# A minibinder against a Bacteroidota arsenate reductase

A methionine in a β-strand marks the middle of the binding site on this target, an arsenate reductase (glutaredoxin) from Bacteroidota. The binder was an 83-residue miniprotein. All structures and outcomes here were computed; no affinity was measured.

Target sequence: MITIYHNPRCQKSRAALTYIESIGDAIMVVDYLKTPPTITEIKSILKKLKIKPENLIRTKEELYKSTFKGKQFTDEQWIKILSEHPILIERPIILKGTYGVIGRDEESLKKIH

Starting binder: QLRYYRIYMRDPGGRRYVFPVTAAASEESGSEPDPEVLRQIAENLVREIRKLPPETREEVIRSFRENFPDDPMREIFEERVNQ

This is the structural model for those sequences.
Amino acid sequence: MITIYHNPRCQKSRAALTYIESIGDAIMVVDYLKTPPTITEIKSILKKLKIKPENLIRTKEELYKSTFKGKQFTDEQWIKILSEHPILIERPIILKGTYGVIGRDEESLKKIH
Amino acid sequence: QLRYYRIYMRDPGGRRYVFPVTAAASEESGSEPDPEVLRQIAENLVREIRKLPPETREEVIRSFRENFPDDPMREIFEERVNQ
């Protein structure tokens, strides 16, 4: 089963969903803005993506620029911030088994098979 | 508190199914994935599948089995679908 943290208003998220539908696996679609990931879920996502919490942040968001940019937080503090402000989470996130990608380009999406 | 998911599936003939399912979030889960969330998703999925016509239901169940051979959610699904 493939899990996608999806934003239906995002073209790259929609394109990614179309791509993973072609694989034939069952897909669990999470609208992460309506169903925010918990702290535990974000930790699991980061482990599968093999990135630091700061690399999961959408730095173009006004909330980031106005409230969080230039501030120093621990990894645990960033994880809490992401759970409380899901708009800051980069999308789409695609997970399969023990690995995942941020599916914003074709090269990343092709890693899901 | 309610968590909203959509489960996308295809049967062997390529027909697509989209099942909206919900689960109550666990306040504290030490495990990932949360077993209680998985159980609720599987139960709600079976409920949605049972609303289908009998022939369509059997095709969707077969497709689910082919897509989740070793997934823990499959074990919960199999228990419930056989009841």
């Amino acid at each position: 089963m493939i899990t996608i943290y999806h934003n239906p208003r995002c073209q790259k998220s929609r394109a990614a969903l179309t791509y993973i539908e072609s694989i034939g696996d069952a897909i669990m679609v999470v609208d992460y803005l309506k169903t925010p990931p918990t702290i535990t879920e974000i930790k699991s996502i980061l482990k599968k993506l093999k990135i630091k919490p700061e690399n999961l942040i959408r730095t173009k968001e006004e909330l980031y620029k106005s409230t969080f940019k230039g501030k120093q937080f621990t990894d645990e503090q960033w994880i809490k911030i992401l759970s409380e402000h899901p708009i800051l989470i980069e999308r789409p996130i695609i997970l399969k088994g023990t690995y995942g990608v941020i599916g914003r380009d074709e090269e990343s999406l092709k890693k899901i098979h | 508190q309610l968590r909203y998911y959509r489960i996308y599936m295809r049967d062997p003939g390529g027909r697509r199914y989209v099942f909206p399912v919900t689960a109550a979030a666990s306040e504290e889960s030490g495990s990932e994935p949360d077993p209680e969330v998985l159980r609720q998703i599987a139960e709600n999925l079976v409920r949605e599948i049972r609303k289908l016509p009998p022939e369509t239901r059997e095709e969707v169940i077969r497709s689910f089995r082919e897509n989740f051979p070793d997934d823990p959610m499959r074990e919960i699904f199999e228990e419930r679908v056989n009841q």

Residues belong to the binder unless assigned to the target. In the starting model, the first strand paired with the target's strand through backbone hydrogen bonds from Arg6 to target Val29 and from Tyr8 to target Ile27. Tyr5 and Ile7 rested on that methionine, target Met28, while Phe68 and Met73 met target Met1.

Each variant was built on the working design, the best so far, and replaced it only if predicted to bind better.

## 1. Y4S and G30P

Y4S with G30P was predicted to make a far poorer binder than the working design. In the first strand, position 4 lost its backbone hydrogen bond to target Thr35. The loop proline gained contact with target Met28, Val30 and Glu41, but this evidently did not compensate.

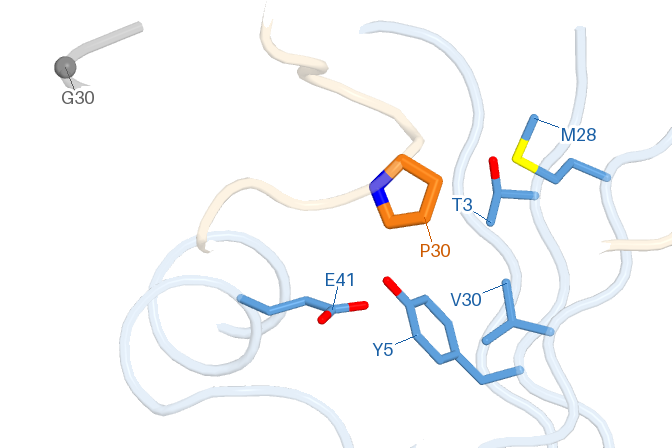
G30P near target Met28, Val30 and Glu41, with the old binder laid onto the new pose (old side chain gray, new orange, target residues blue). Each close-up shows one of several predicted models, with close polar atoms joined by dashes; some don't hold up in repeat predictions, and the text doesn't count them.

## 2. Y8R and I76V

With Y8R and I76V, predicted binding fell sharply. Tyr8 had lain against target Leu17, Glu21, Ile27 and Val29. Arginine kept the strand pairing and formed a salt bridge with target Glu21, but stopped packing on target Ile27. Position 76, in the third helix, made no steady target contact, though a smaller residue there might have loosened the fold.

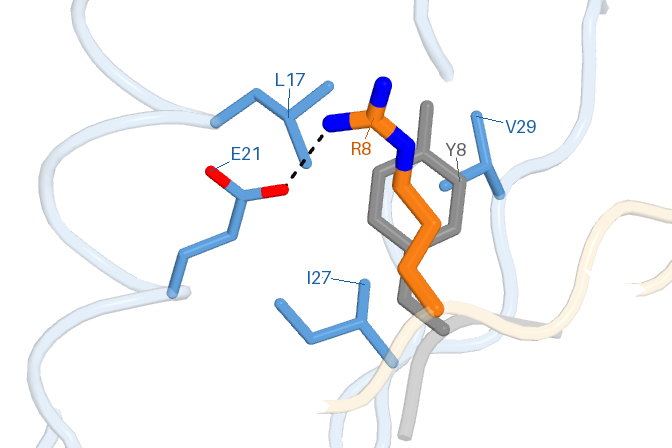
Y8R among target Leu17, Glu21, Ile27 and Val29.

## 3. G30P and S31D

According to the prediction, the G30P and S31D variant bound worse than the working design. In this loop, Pro30 only grazed target Thr40, and Asp31 lost the serine's faint contact with it. Such small shifts do not explain the decline.

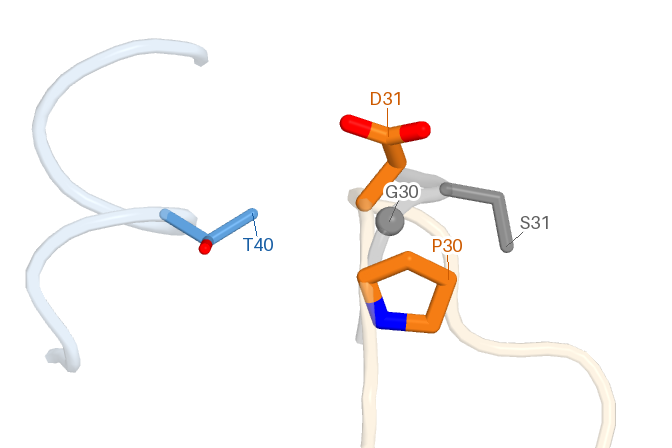
G30P and S31D beside target Thr40.

## 4. Y5I and E32W

With Y5I and E32W, modelled binding was much weaker, and the binder had no reliable placement. Tyr5 had covered target Met28 and Val30, and Glu32, in the loop, had met target Thr40 and Ser44. Isoleucine may cover too little, or tryptophan may be too bulky.

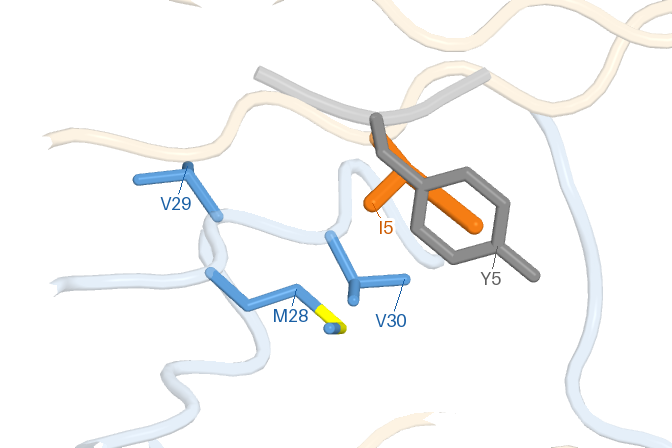
Y5I with target Met28, Val29 and Val30.

## 5. R6L and F68Y

R6L with F68Y was predicted to leave a much poorer binder, with no dependable docking. Arg6 had lain along target Val29, and Phe68, in the second helix, against target Met1 and Ala26. Either shortening the first or adding a hydroxyl to the second could have been responsible.

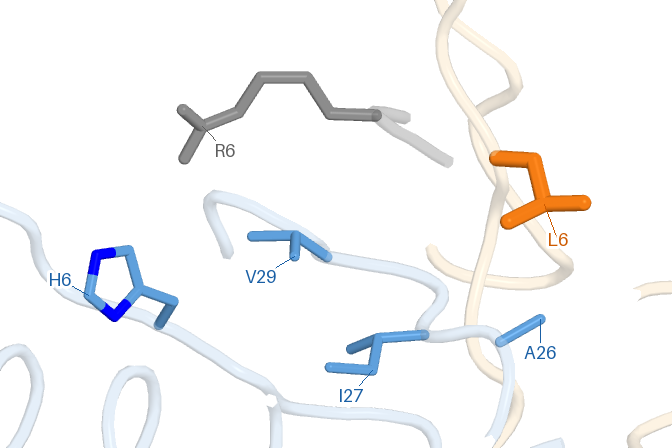
R6L near target His6, Ile27 and Val29, with the variant laid onto the earlier pose.

## 6. R16L and E32Q

R16L and E32Q sent predicted binding steeply downward. Leucine in the second strand could not keep Arg16's salt bridge to target Glu21. Gln32 left target Thr40 and only brushed target Ser44. Either loss may have mattered.

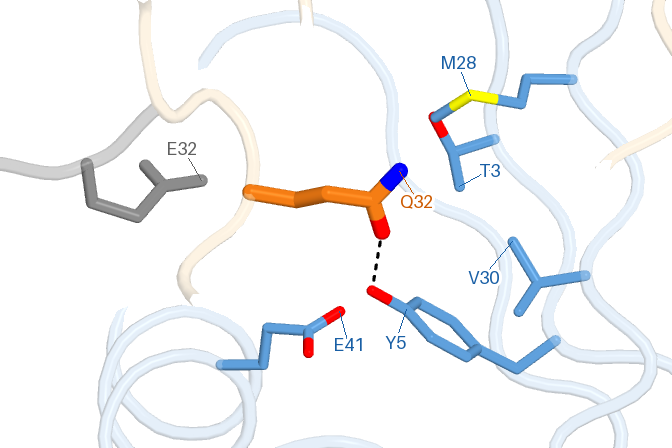
E32Q with target Met28, Val30 and Glu41, with the old binder laid onto the new pose.

## 7. M9I and R10T

By the prediction, the M9I and R10T variant bound far worse, and its position on the target was uncertain. In the first strand, Met9 had scarcely reached target Ala26, while Arg10 had hydrogen-bonded to the backbone of target Glu21. Threonine is probably too short for that role.

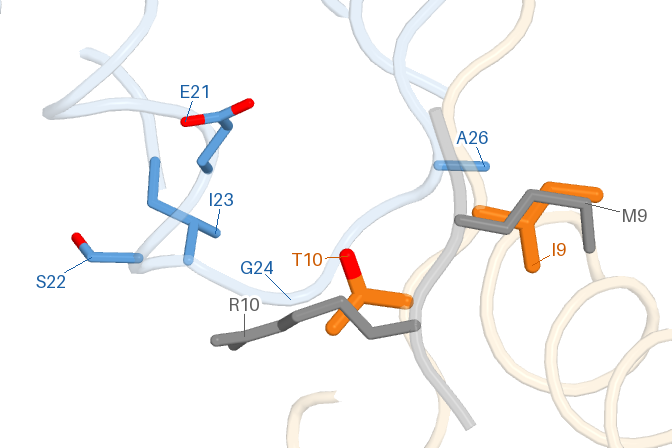
R10T and M9I near target Glu21, Gly24 and Ala26.

## 8. R6E and D71I

In the R6E and D71I variant, computed binding was weaker. Glu6 kept the backbone hydrogen bond to target Val29 but no longer packed against it, suggesting that arginine's long side chain had been useful. Loop position 71 lost its light touch on target Met1, and Asn67 left target Asp25.

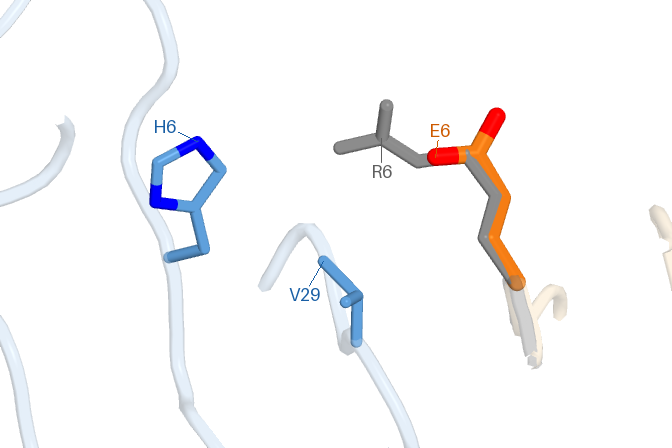
R6E beside target His6 and Val29.

## 9. R6F and N67V

R6F with N67V was predicted to give a far poorer binder, and no trustworthy complex emerged. A rigid ring replaced the flexible arginine along target Val29. In the second helix, valine replaced a polar neighbour of target Asp25, and β-branched residues tend to suit helices poorly.

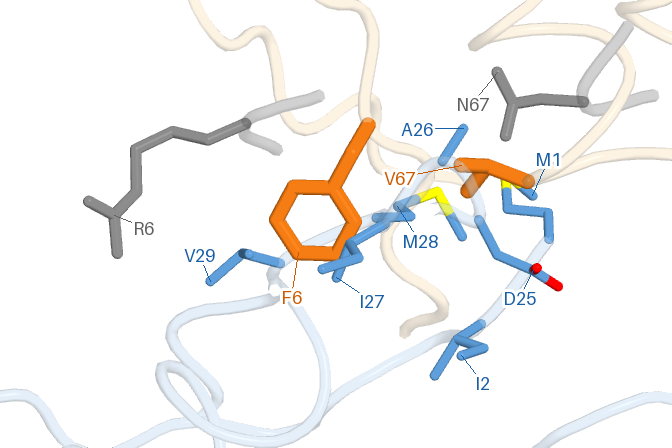
R6F and N67V near target Asp25, Ala26 and Val29, with the variant laid onto the earlier pose.

## 10. I7M and D71G

Predicted binding dropped heavily with I7M and D71G, leaving the binder's placement unresolved. Ile7 had offered target Met28 a branched side chain well suited to a strand, and Asp71 had just reached target Met1. Both replacements are more flexible, which may have unsettled the interface.

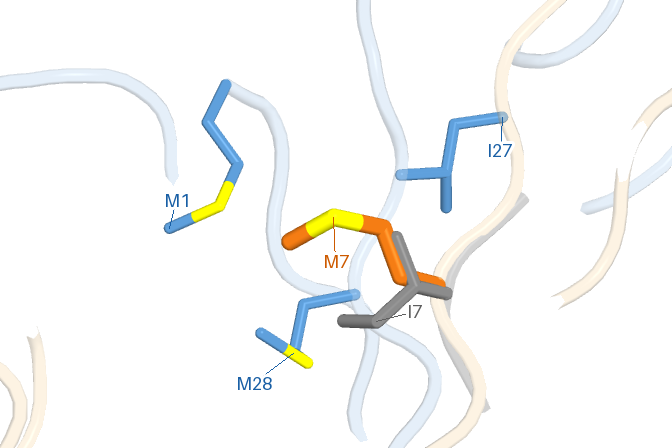
I7M with target Met1, Ile27 and Met28.

## 11. Y4S and F68W

The model had the Y4S and F68W variant binding worse than the working design. Tryptophan kept the contacts with target Met1 and Ala26, and Ser31 gained hydrogen bonds to target Ser44 and Lys47. As in variant 1, however, Ser4 lacked the backbone bond to target Thr35, hinting that tyrosine helped position the strand.

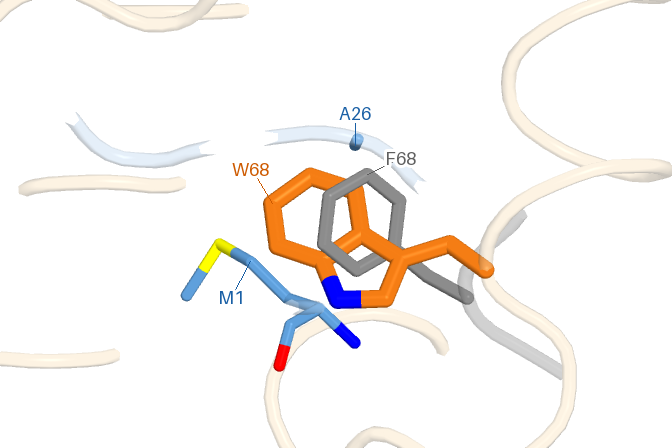
F68W against target Met1 and Ala26.

## 12. N67Q and F68V

With N67Q and F68V, modelled binding was stronger. Position 67 shifted from target Asp25 to target Ala26, while the smaller Val68 gave up target Ala26 and kept target Met1. Removing the ring may have made room for the longer glutamine, though the changes were not separated. This became the working design.

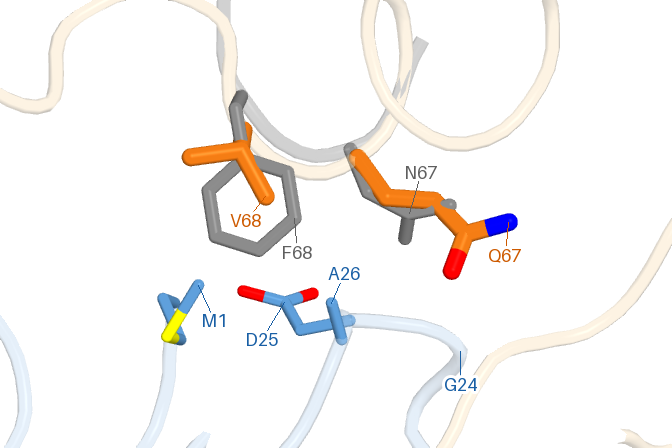
N67Q and F68V with target Met1, Gly24, Asp25 and Ala26.

## 13. S31D and P69K

S31D with P69K was predicted to make a better binder, and both were carried forward. Position 31 still only grazed target Thr40, and loop position 69 still made no steady contact. Elsewhere, Phe64 settled against target Ala26, Gln67 formed a backbone hydrogen bond with that alanine, and Asp71 bonded to the backbone of target Met1. Removing proline may have freed this region to fit more closely, but neither change was tested alone.

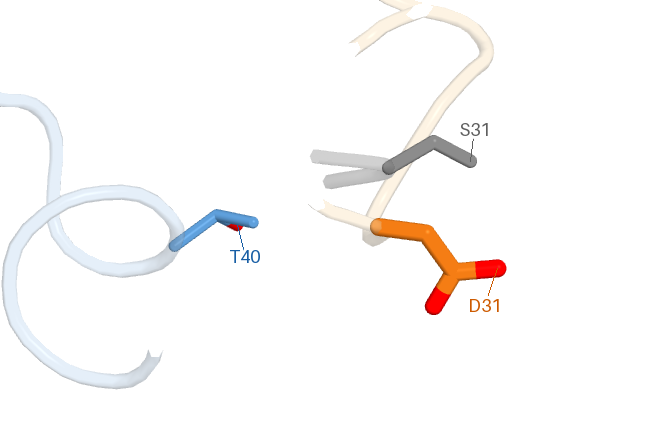
S31D beside target Thr40.

## 14. Y8R and G30P

Y8R and G30P moved predicted binding in neither direction, and were not kept. Arg8 retained the strand pairing and contact with target Leu17 and Val29. It gained a salt bridge to target Glu21, but Arg10 lost the one it had by then formed there. Position 30 remained marginal, and Glu32 left target Thr40.

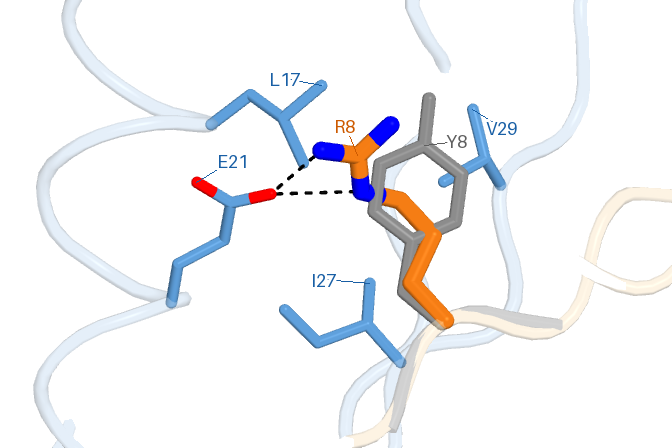
Y8R with target Leu17, Glu21, Ile27 and Val29.

## 15. Y8R and N44A

According to the prediction, the Y8R and N44A variant bound about as well as the working design, which stayed. Position 44, in the first helix, had no steady target contact. Arg8 again took a salt bridge to target Glu21 as Arg10 lost one, apparently an even trade. Variant 2's large decline may therefore have reflected I76V or the earlier background.

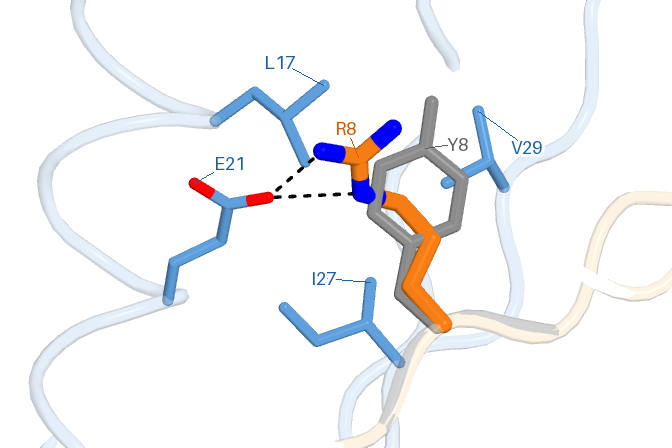
Y8R facing target Leu17, Glu21, Ile27 and Val29.

## 16. Q67N and M73I

In the Q67N and M73I variant, computed binding was weaker. Asparagine hydrogen-bonded to the backbone of target Gly24 but gave up target Asp25 and Ala26, including the backbone bond to the latter. Ile73, in the third helix, still met target Met1. Glu32 also lost its contacts, while Glu28 reached target Thr40. Glutamine's length probably helped, though M73I may share the blame.

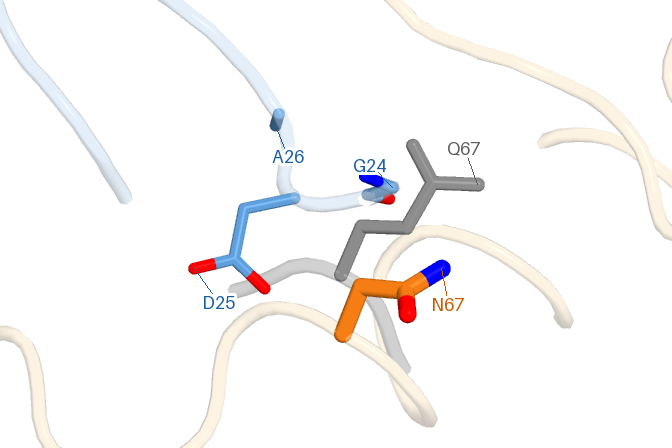
Q67N near target Gly24, Asp25 and Ala26.

## What the target wants

The best design was variant 13, carrying S31D, N67Q, F68V and P69K. It was predicted to bind far better than the start, with a confidently modelled interface.

Final binder: QLRYYRIYMRDPGGRRYVFPVTAAASEESGDEPDPEVLRQIAENLVREIRKLPPETREEVIRSFREQVKDDPMREIFEERVNQ

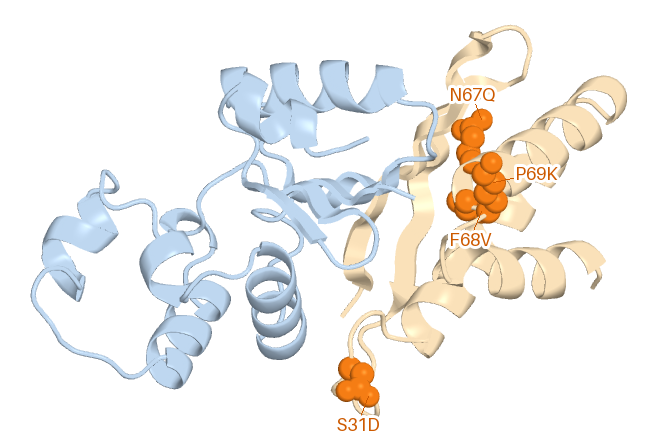
The final complex, with the target pale blue, the binder pale orange and side chains differing from the start as orange spheres.

The predictions favor an intact first strand paired with target Ile27 and Val29. That means tyrosine at 4 near target Thr35, an aromatic at 5 and a branched hydrophobe at 7 over target Met28, and a long arginine at 6. Position 8 accepted tyrosine or, in the later background, arginine. Arginines at 10 and 16 complemented target Glu21, and Arg3 complemented target Glu41. Glu32 lay against target Thr40 and Ser44, despite the nearby like charge of target Glu41.

Around target Met1 and Ala26, the predictions favor glutamine at 67 with a small hydrophobe at 68, supported by Phe64, Asp71 and Met73, with Lys69 nearby.

Because changes came in pairs, the cautions are tentative: avoid replacing residues 4 to 7, removing the arginines facing target Glu21, or enlarging position 68. An extra arginine at target Glu21 brought no predicted gain.